Scientist: A phenylalanine stands out at this site, in a loop near the target's N-terminus, with binder side chains gathered around it. The target is a DUF2314 domain-containing protein from Mycobacterium, or possibly one domain of it: MLAAVFGAGSPVVPMMHDDALNAASQRARSKLPALRALFNNGLAPGGFLLLKAPFDAADGVREWMWVEVSSWTDDAITGFLVNEPASSLDLHAGQTVEVAESTVFDYMHKRSDGVIDGNETERLICSRLN

The starting design, an 86-residue minibinder, is: MSGIPPYKQFEIFFTLFRLVRGYVRHPDEPGRFSPEEAEDAEFILGLLARYHTEEELAAMSDPEFFRAYFQVAKRHAEEFVERFFQ

Modelled complex:
């Protein structure tokens, strides 16, 4: 309960790489040019845009974390982490980070009508944990 | 049966962050929030106010405000969960 509520455990699940998960990520990545344009033209009131990107610890552990986008120019994204790592990563919720667009794995876009678009990879992972 | 799935709990949690952040940052836009949204935002703001002044909250950057939000949600997890995840 608490981990899912606070994001520390939910967005940080060891990624199981397979064809279905990679296909979901490829679909998300195909949307990035449109999402960049949408972000730079101004998100709707009440909307938000998160991007999921990998972060590597010194011990070789890789963890995918969500970033709220603050700026997106060319192929570089600056924003802040919106979850805590589940691993030994020395990163914290609220920490400012920079990520390369080429590393983005998934997105989450809340539209003005309240619909959450994207996040297909996480929904797929959750369906497998039952 | 199932409760709220973990990915959905995160979506709700982040949605509430953006709600209260907007509520604090746009105090002169009364039509921006429904009565229900204002009630939810006021509940969270009440938790934040135990640790921060209005002046401090208004001056925070988005990352600073998220950290404050995250910390009060953790500190008052039972209240937070009861209010929003029942």

Colleague: That is the target's Phe6, and the site continues across neighbouring strands to a helix. Every structure and outcome here is computed, and none is measured. Each design is compared with the template, meaning the best so far.

Scientist: Is complex formation favoured or disfavoured by swapping the binder's Arg18 to Lys?

Colleague: Favoured, in the prediction, so this becomes the template. Both residues, in helix 1, touch the target's Phe48 and form a salt bridge with its Glu68. Lysine no longer packs against Glu68, and a like-charge approach between that glutamate and the binder's Asp62 disappears, which may help.

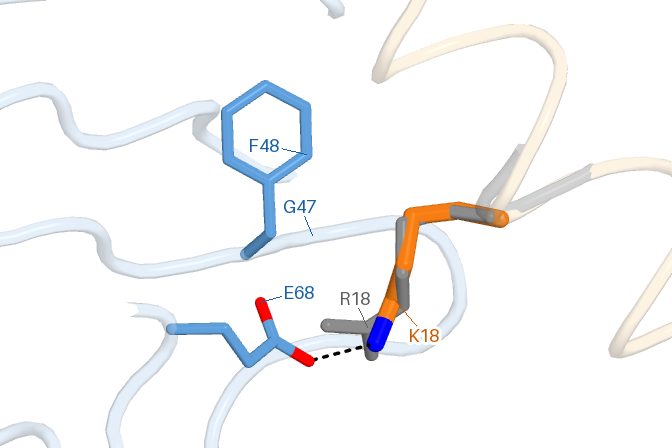
Arg18 to Lys near the target's Phe48 and Glu68, with the old side chain gray, the new one orange and target residues blue. Only one of the repeated predictions is pictured each time, with dashes for its possible hydrogen bonds; the discussion ignores those that don't recur across predictions.

Scientist: Would Phe70 to Asn be worth keeping?

Colleague: Yes, predicted binding improves, and the swap joins the template. The ring, in helix 4, lies against the target's Val5, Glu84 and Ala93, whereas asparagine only grazes that area. Perhaps a smaller, polar residue lets the rest settle better beside the glutamate: the binder's Gln9 now reaches the target's Val5.

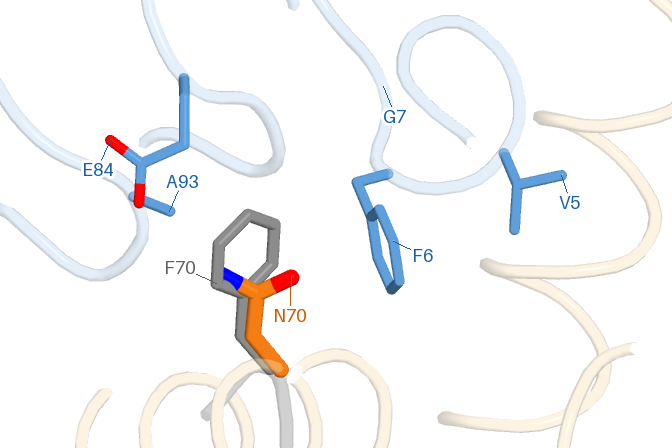
Phe70 to Asn, with the target's Val5, Phe6, Glu84 and Ala93.

Scientist: Does Pro63 to Thr make a better or a worse binder?

Colleague: A worse one, as modelled. Either residue touches the target's Phe80, but the binder's Asp62 loses that ring, and its Lys74 loses a salt bridge to the target's Glu84. Proline's rigid backbone may hold this part of helix 4 in position.

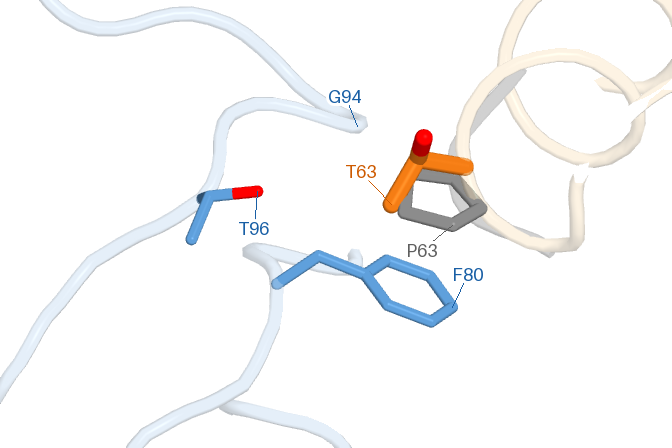
Pro63 to Thr, with the target's Phe80, Gly94 and Thr96.

Scientist: What does Phe14 to Met do to the strength of the complex?

Colleague: It is predicted to strengthen it, and we carry it forward. Methionine keeps this helix 1 position against the target's Phe48, Leu50 and Val82 but drops the contact with Glu68. The binder's Thr15 also comes to rest on the target's Lys110. A bulky ring may fit awkwardly beside that acidic side chain.

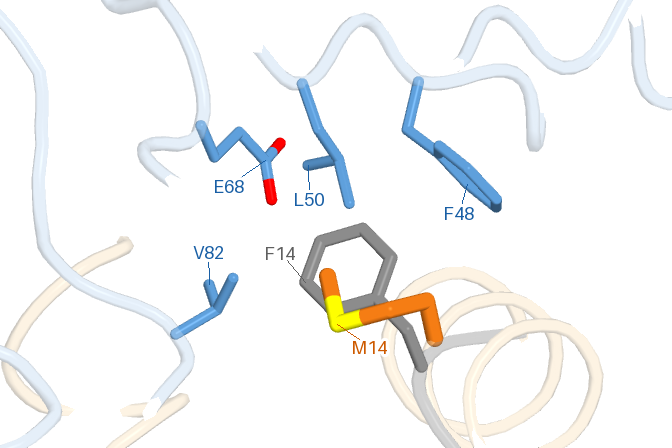
Phe14 to Met, with the target's Phe48, Leu50, Glu68 and Val82.

Scientist: After Lys74 to Asp, does the binder attach better?

Colleague: No, it is expected to attach about as before, so lysine stays. Lysine lies on the target's Phe6 and pairs with Glu84, while aspartate merely brushes the target's Met1 and Leu2. The salt bridge seems dispensable, though new contacts, such as the binder's Phe85 on the target's Phe6, may compensate.

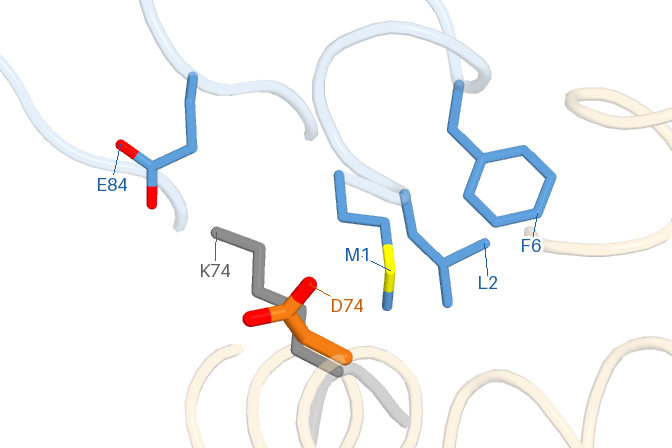
Lys74 to Asp, with the target's Met1, Leu2, Phe6 and Glu84.

Scientist: Does Tyr7 to Thr favour or disfavour the complex?

Colleague: Neither; predicted formation is unaffected, and the template keeps tyrosine. Its ring, in helix 1, rests on Arg123 and Cys126 of the target's helix, while threonine touches Glu122 instead. This edge apparently needs no aromatic residue.

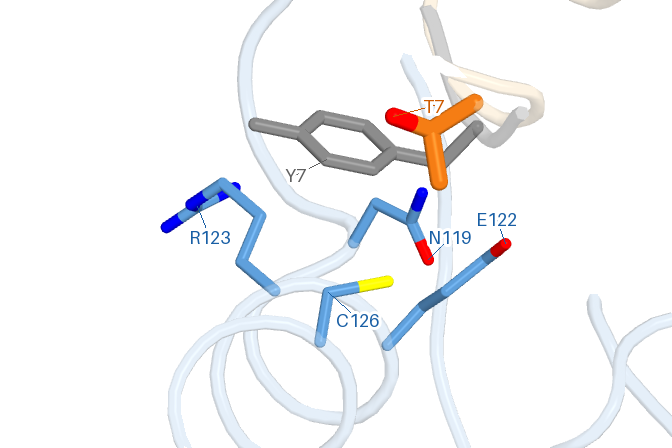
Tyr7 to Thr, with the target's Glu122, Arg123 and Cys126.

Scientist: Is Lys74 to Arg worth adopting?

Colleague: Not especially; computed binding barely changes. Arginine preserves the positive charge and the contact with the target's Phe6, but not the bridge to Glu84. As with aspartate, losing that pairing seems to cost little.

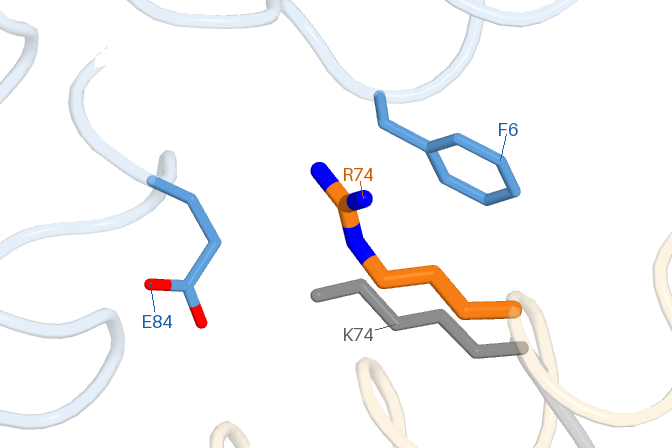
Lys74 to Arg, with the target's Phe6 and Glu84.

Scientist: Is the binder better or worse with Ser2 to Thr?

Colleague: Neither; it stays comparable in the prediction. Both residues sit in the binder's opening loop without a lasting hold on the target, so the extra methyl group probably has nothing to engage.

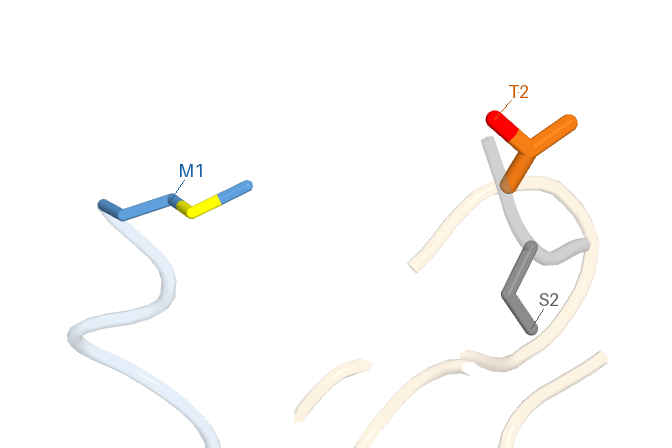
Ser2 to Thr, with the target's Met1.

Scientist: How does Glu11 to Phe affect the complex's strength?

Colleague: Nothing notable is predicted, so glutamate remains. It touches the target's Met108 and Ile116, and the ring adds Phe48 and Lys110. However, the binder's neighbouring Phe10 comes off the target's Leu50 and Met108, and its Thr15 off Lys110. The gains and losses may cancel.

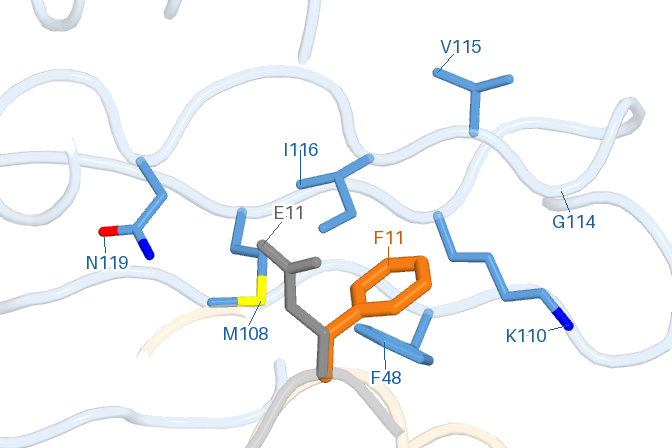
Glu11 to Phe, with the target's Phe48, Met108, Lys110 and Ile116.

Scientist: Does the binder hold on better after Asn70 to Asp?

Colleague: No, about as before in the model, and asparagine stays. Aspartate trades a glancing contact for a negative charge near the target's Glu84. That would normally repel, but solvent may screen it. Both small polar residues appear acceptable here.

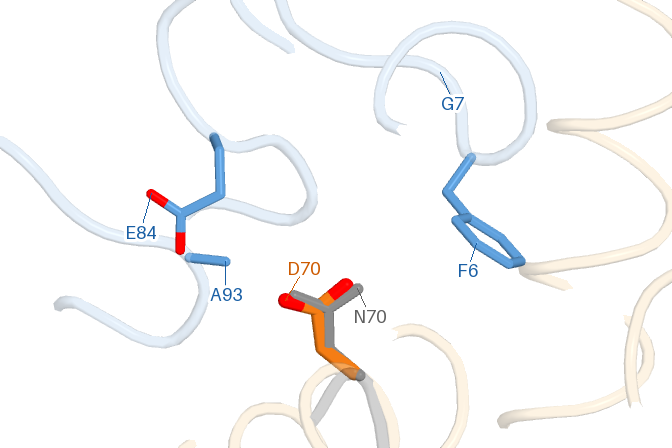
Asn70 to Asp, with the target's Phe6, Glu84 and Ala93.

Scientist: Is complex formation helped or hindered by Phe10 to Met?

Colleague: Neither, by the prediction. Phenylalanine sits among the target's Leu50, Trp66, Val82 and Met108. Methionine gives up Leu50, keeps the others and reaches Val5 and Asn83. A flexible hydrophobic chain seems to fill this patch as well as the ring, which the template retains.

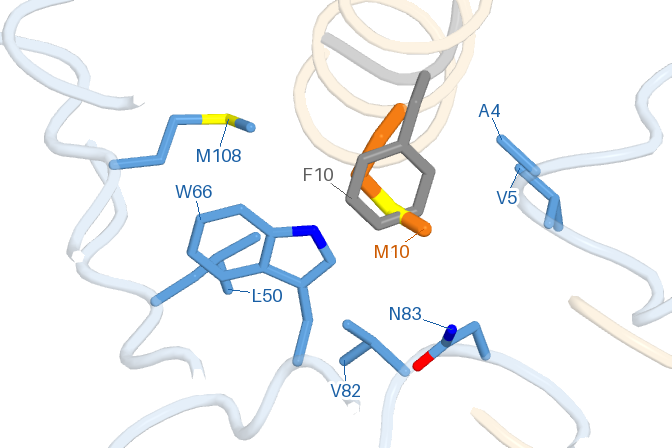
Phe10 to Met, with the target's Val5, Leu50, Trp66, Val82, Asn83 and Met108.

Scientist: Would we want to keep Phe66 to Glu?

Colleague: No, predicted binding declines sharply. This helix 4 phenylalanine covers the target's Phe80, Val82 and Ala93. With glutamate, no reliable bound arrangement emerges, so there are no new contacts to describe. The likely cause is that a charge replaces a ring on a nonpolar surface, where shedding water is costly.

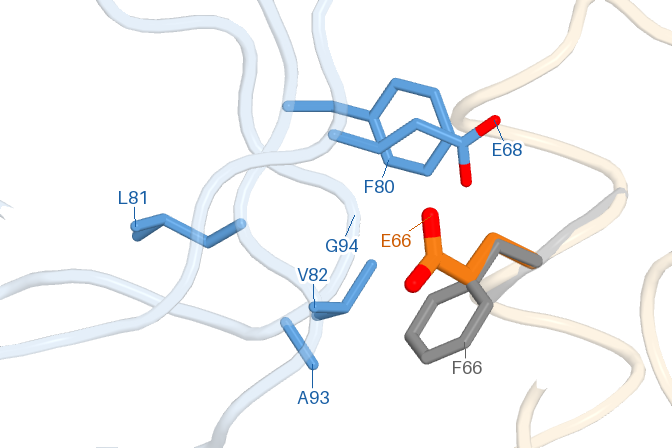
Phe66 to Glu, laid onto the template's pose, with the target's Phe80, Val82 and Ala93.

Scientist: Does Ala77 to Phe give a better or a worse binder?

Colleague: A comparable one, as computed, so alanine stays. From helix 5, it already touches the target's Leu2 and Phe6, and phenylalanine meets the same partners. There seems to be room for bulk but little reward.

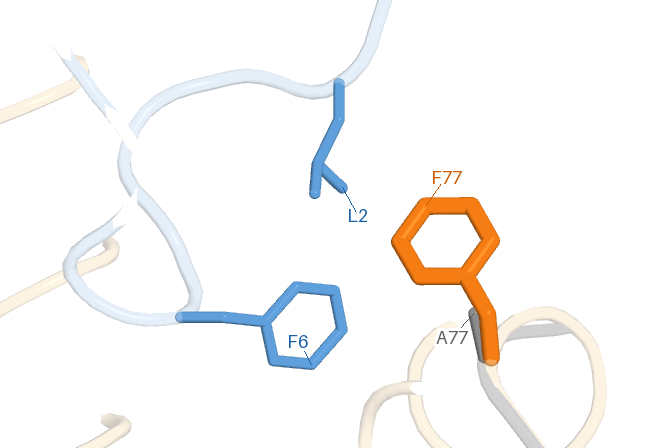
Ala77 to Phe, with the target's Leu2 and Phe6.

Scientist: What happens to the complex's strength with Met14 to Asn?

Colleague: Nothing notable in the prediction, and methionine remains. Asparagine keeps the target's Phe48 but loses Leu50 and Val82. That suggests methionine's earlier advantage owes more to removing the ring than to hydrophobic packing.

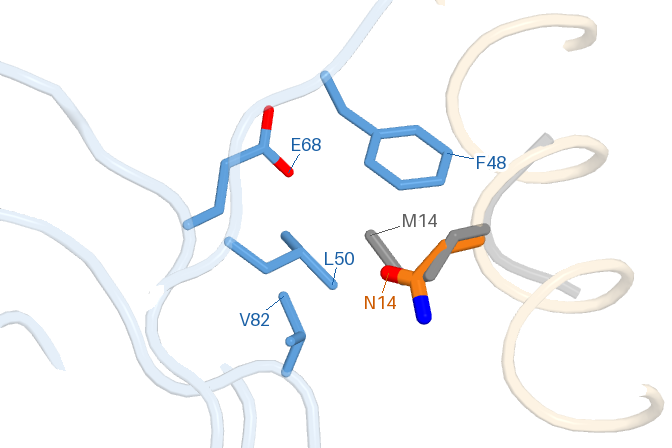
Met14 to Asn, with the target's Phe48, Leu50, Glu68 and Val82.

Scientist: Does the binder attach better after Pro63 to Ile?

Colleague: No, it is predicted to attach less well. Isoleucine still touches the target's Phe80, but the binder's Asp62 comes away from it, just as with threonine. Polar and nonpolar replacements both suffer, which points to proline's shape, although both are also beta-branched and may sit poorly in a helix.

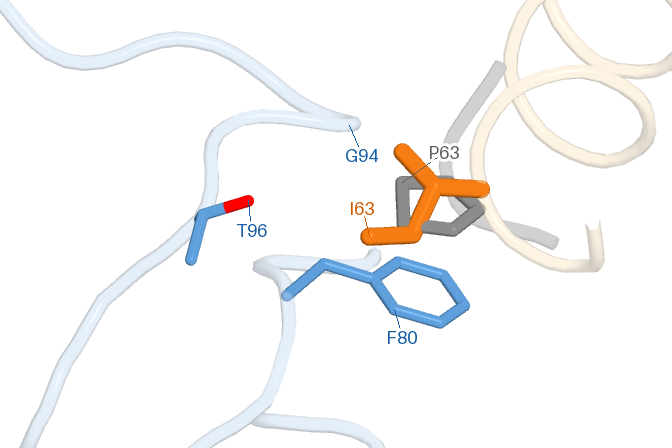
Pro63 to Ile, with the target's Phe80, Gly94 and Thr96.

Scientist: Is the complex favoured or disfavoured by Thr15 to Val?

Colleague: Neither; modelled formation is unaffected, so threonine stays. Valine keeps the contact with the target's Lys110 and adds Phe48. The two side chains have similar shapes, and the hydroxyl appears unnecessary.

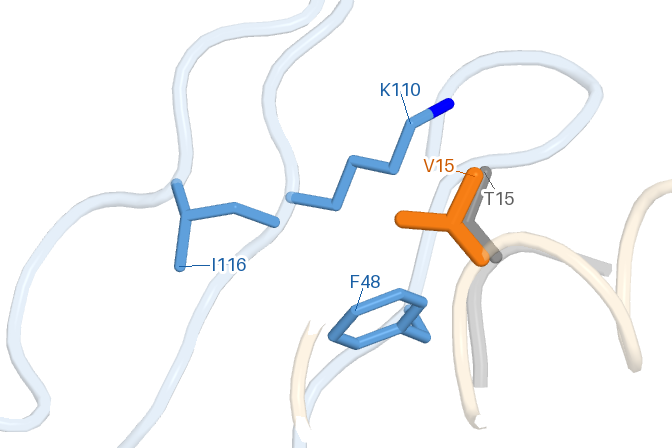
Thr15 to Val, with the target's Phe48, Lys110 and Ile116.

Scientist: Which design is best overall?

Colleague: The one carrying Arg18 to Lys, Phe70 to Asn and Phe14 to Met. It is predicted to bind far better than the start, with a confidently modelled interface: MSGIPPYKQFEIFMTLFKLVRGYVRHPDEPGRFSPEEAEDAEFILGLLARYHTEEELAAMSDPEFFRAYNQVAKRHAEEFVERFFQ

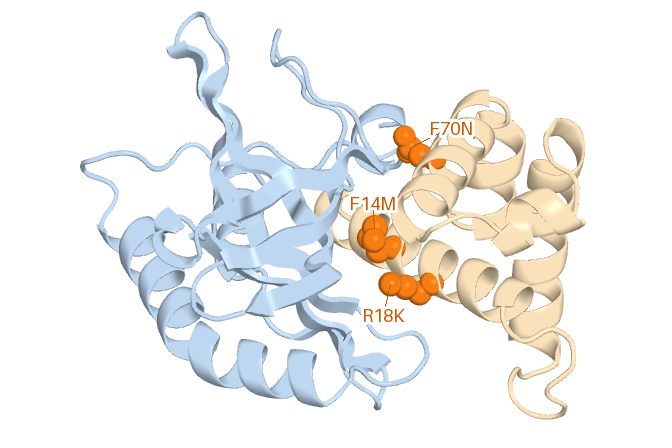
The final complex, target pale blue and binder pale orange, with side chains that differ from the start as orange spheres.

Scientist: So what does this target want from a binder?

Colleague: The predictions favour hydrophobic cover for its strands: the binder's Phe66 over the target's Phe80, Val82 and Ala93, and phenylalanine or methionine at binder position 10 against Trp66 and Met108. They favour proline at 63 and lysine at 18, paired with the target's Glu68. The binder's Phe13, Phe17 and Ala73 also touch the target's Phe6 or Phe80, but their importance is untested.

Near the target's glutamates, less bulk is preferred: methionine or asparagine at binder position 14, and asparagine or aspartate at 70. Binder positions 2, 7, 11, 15, 74 and 77 tolerate the swaps tried without gaining from them. The predictions argue against phenylalanine at 14 or 70, threonine or isoleucine at 63 and, above all, glutamate at 66.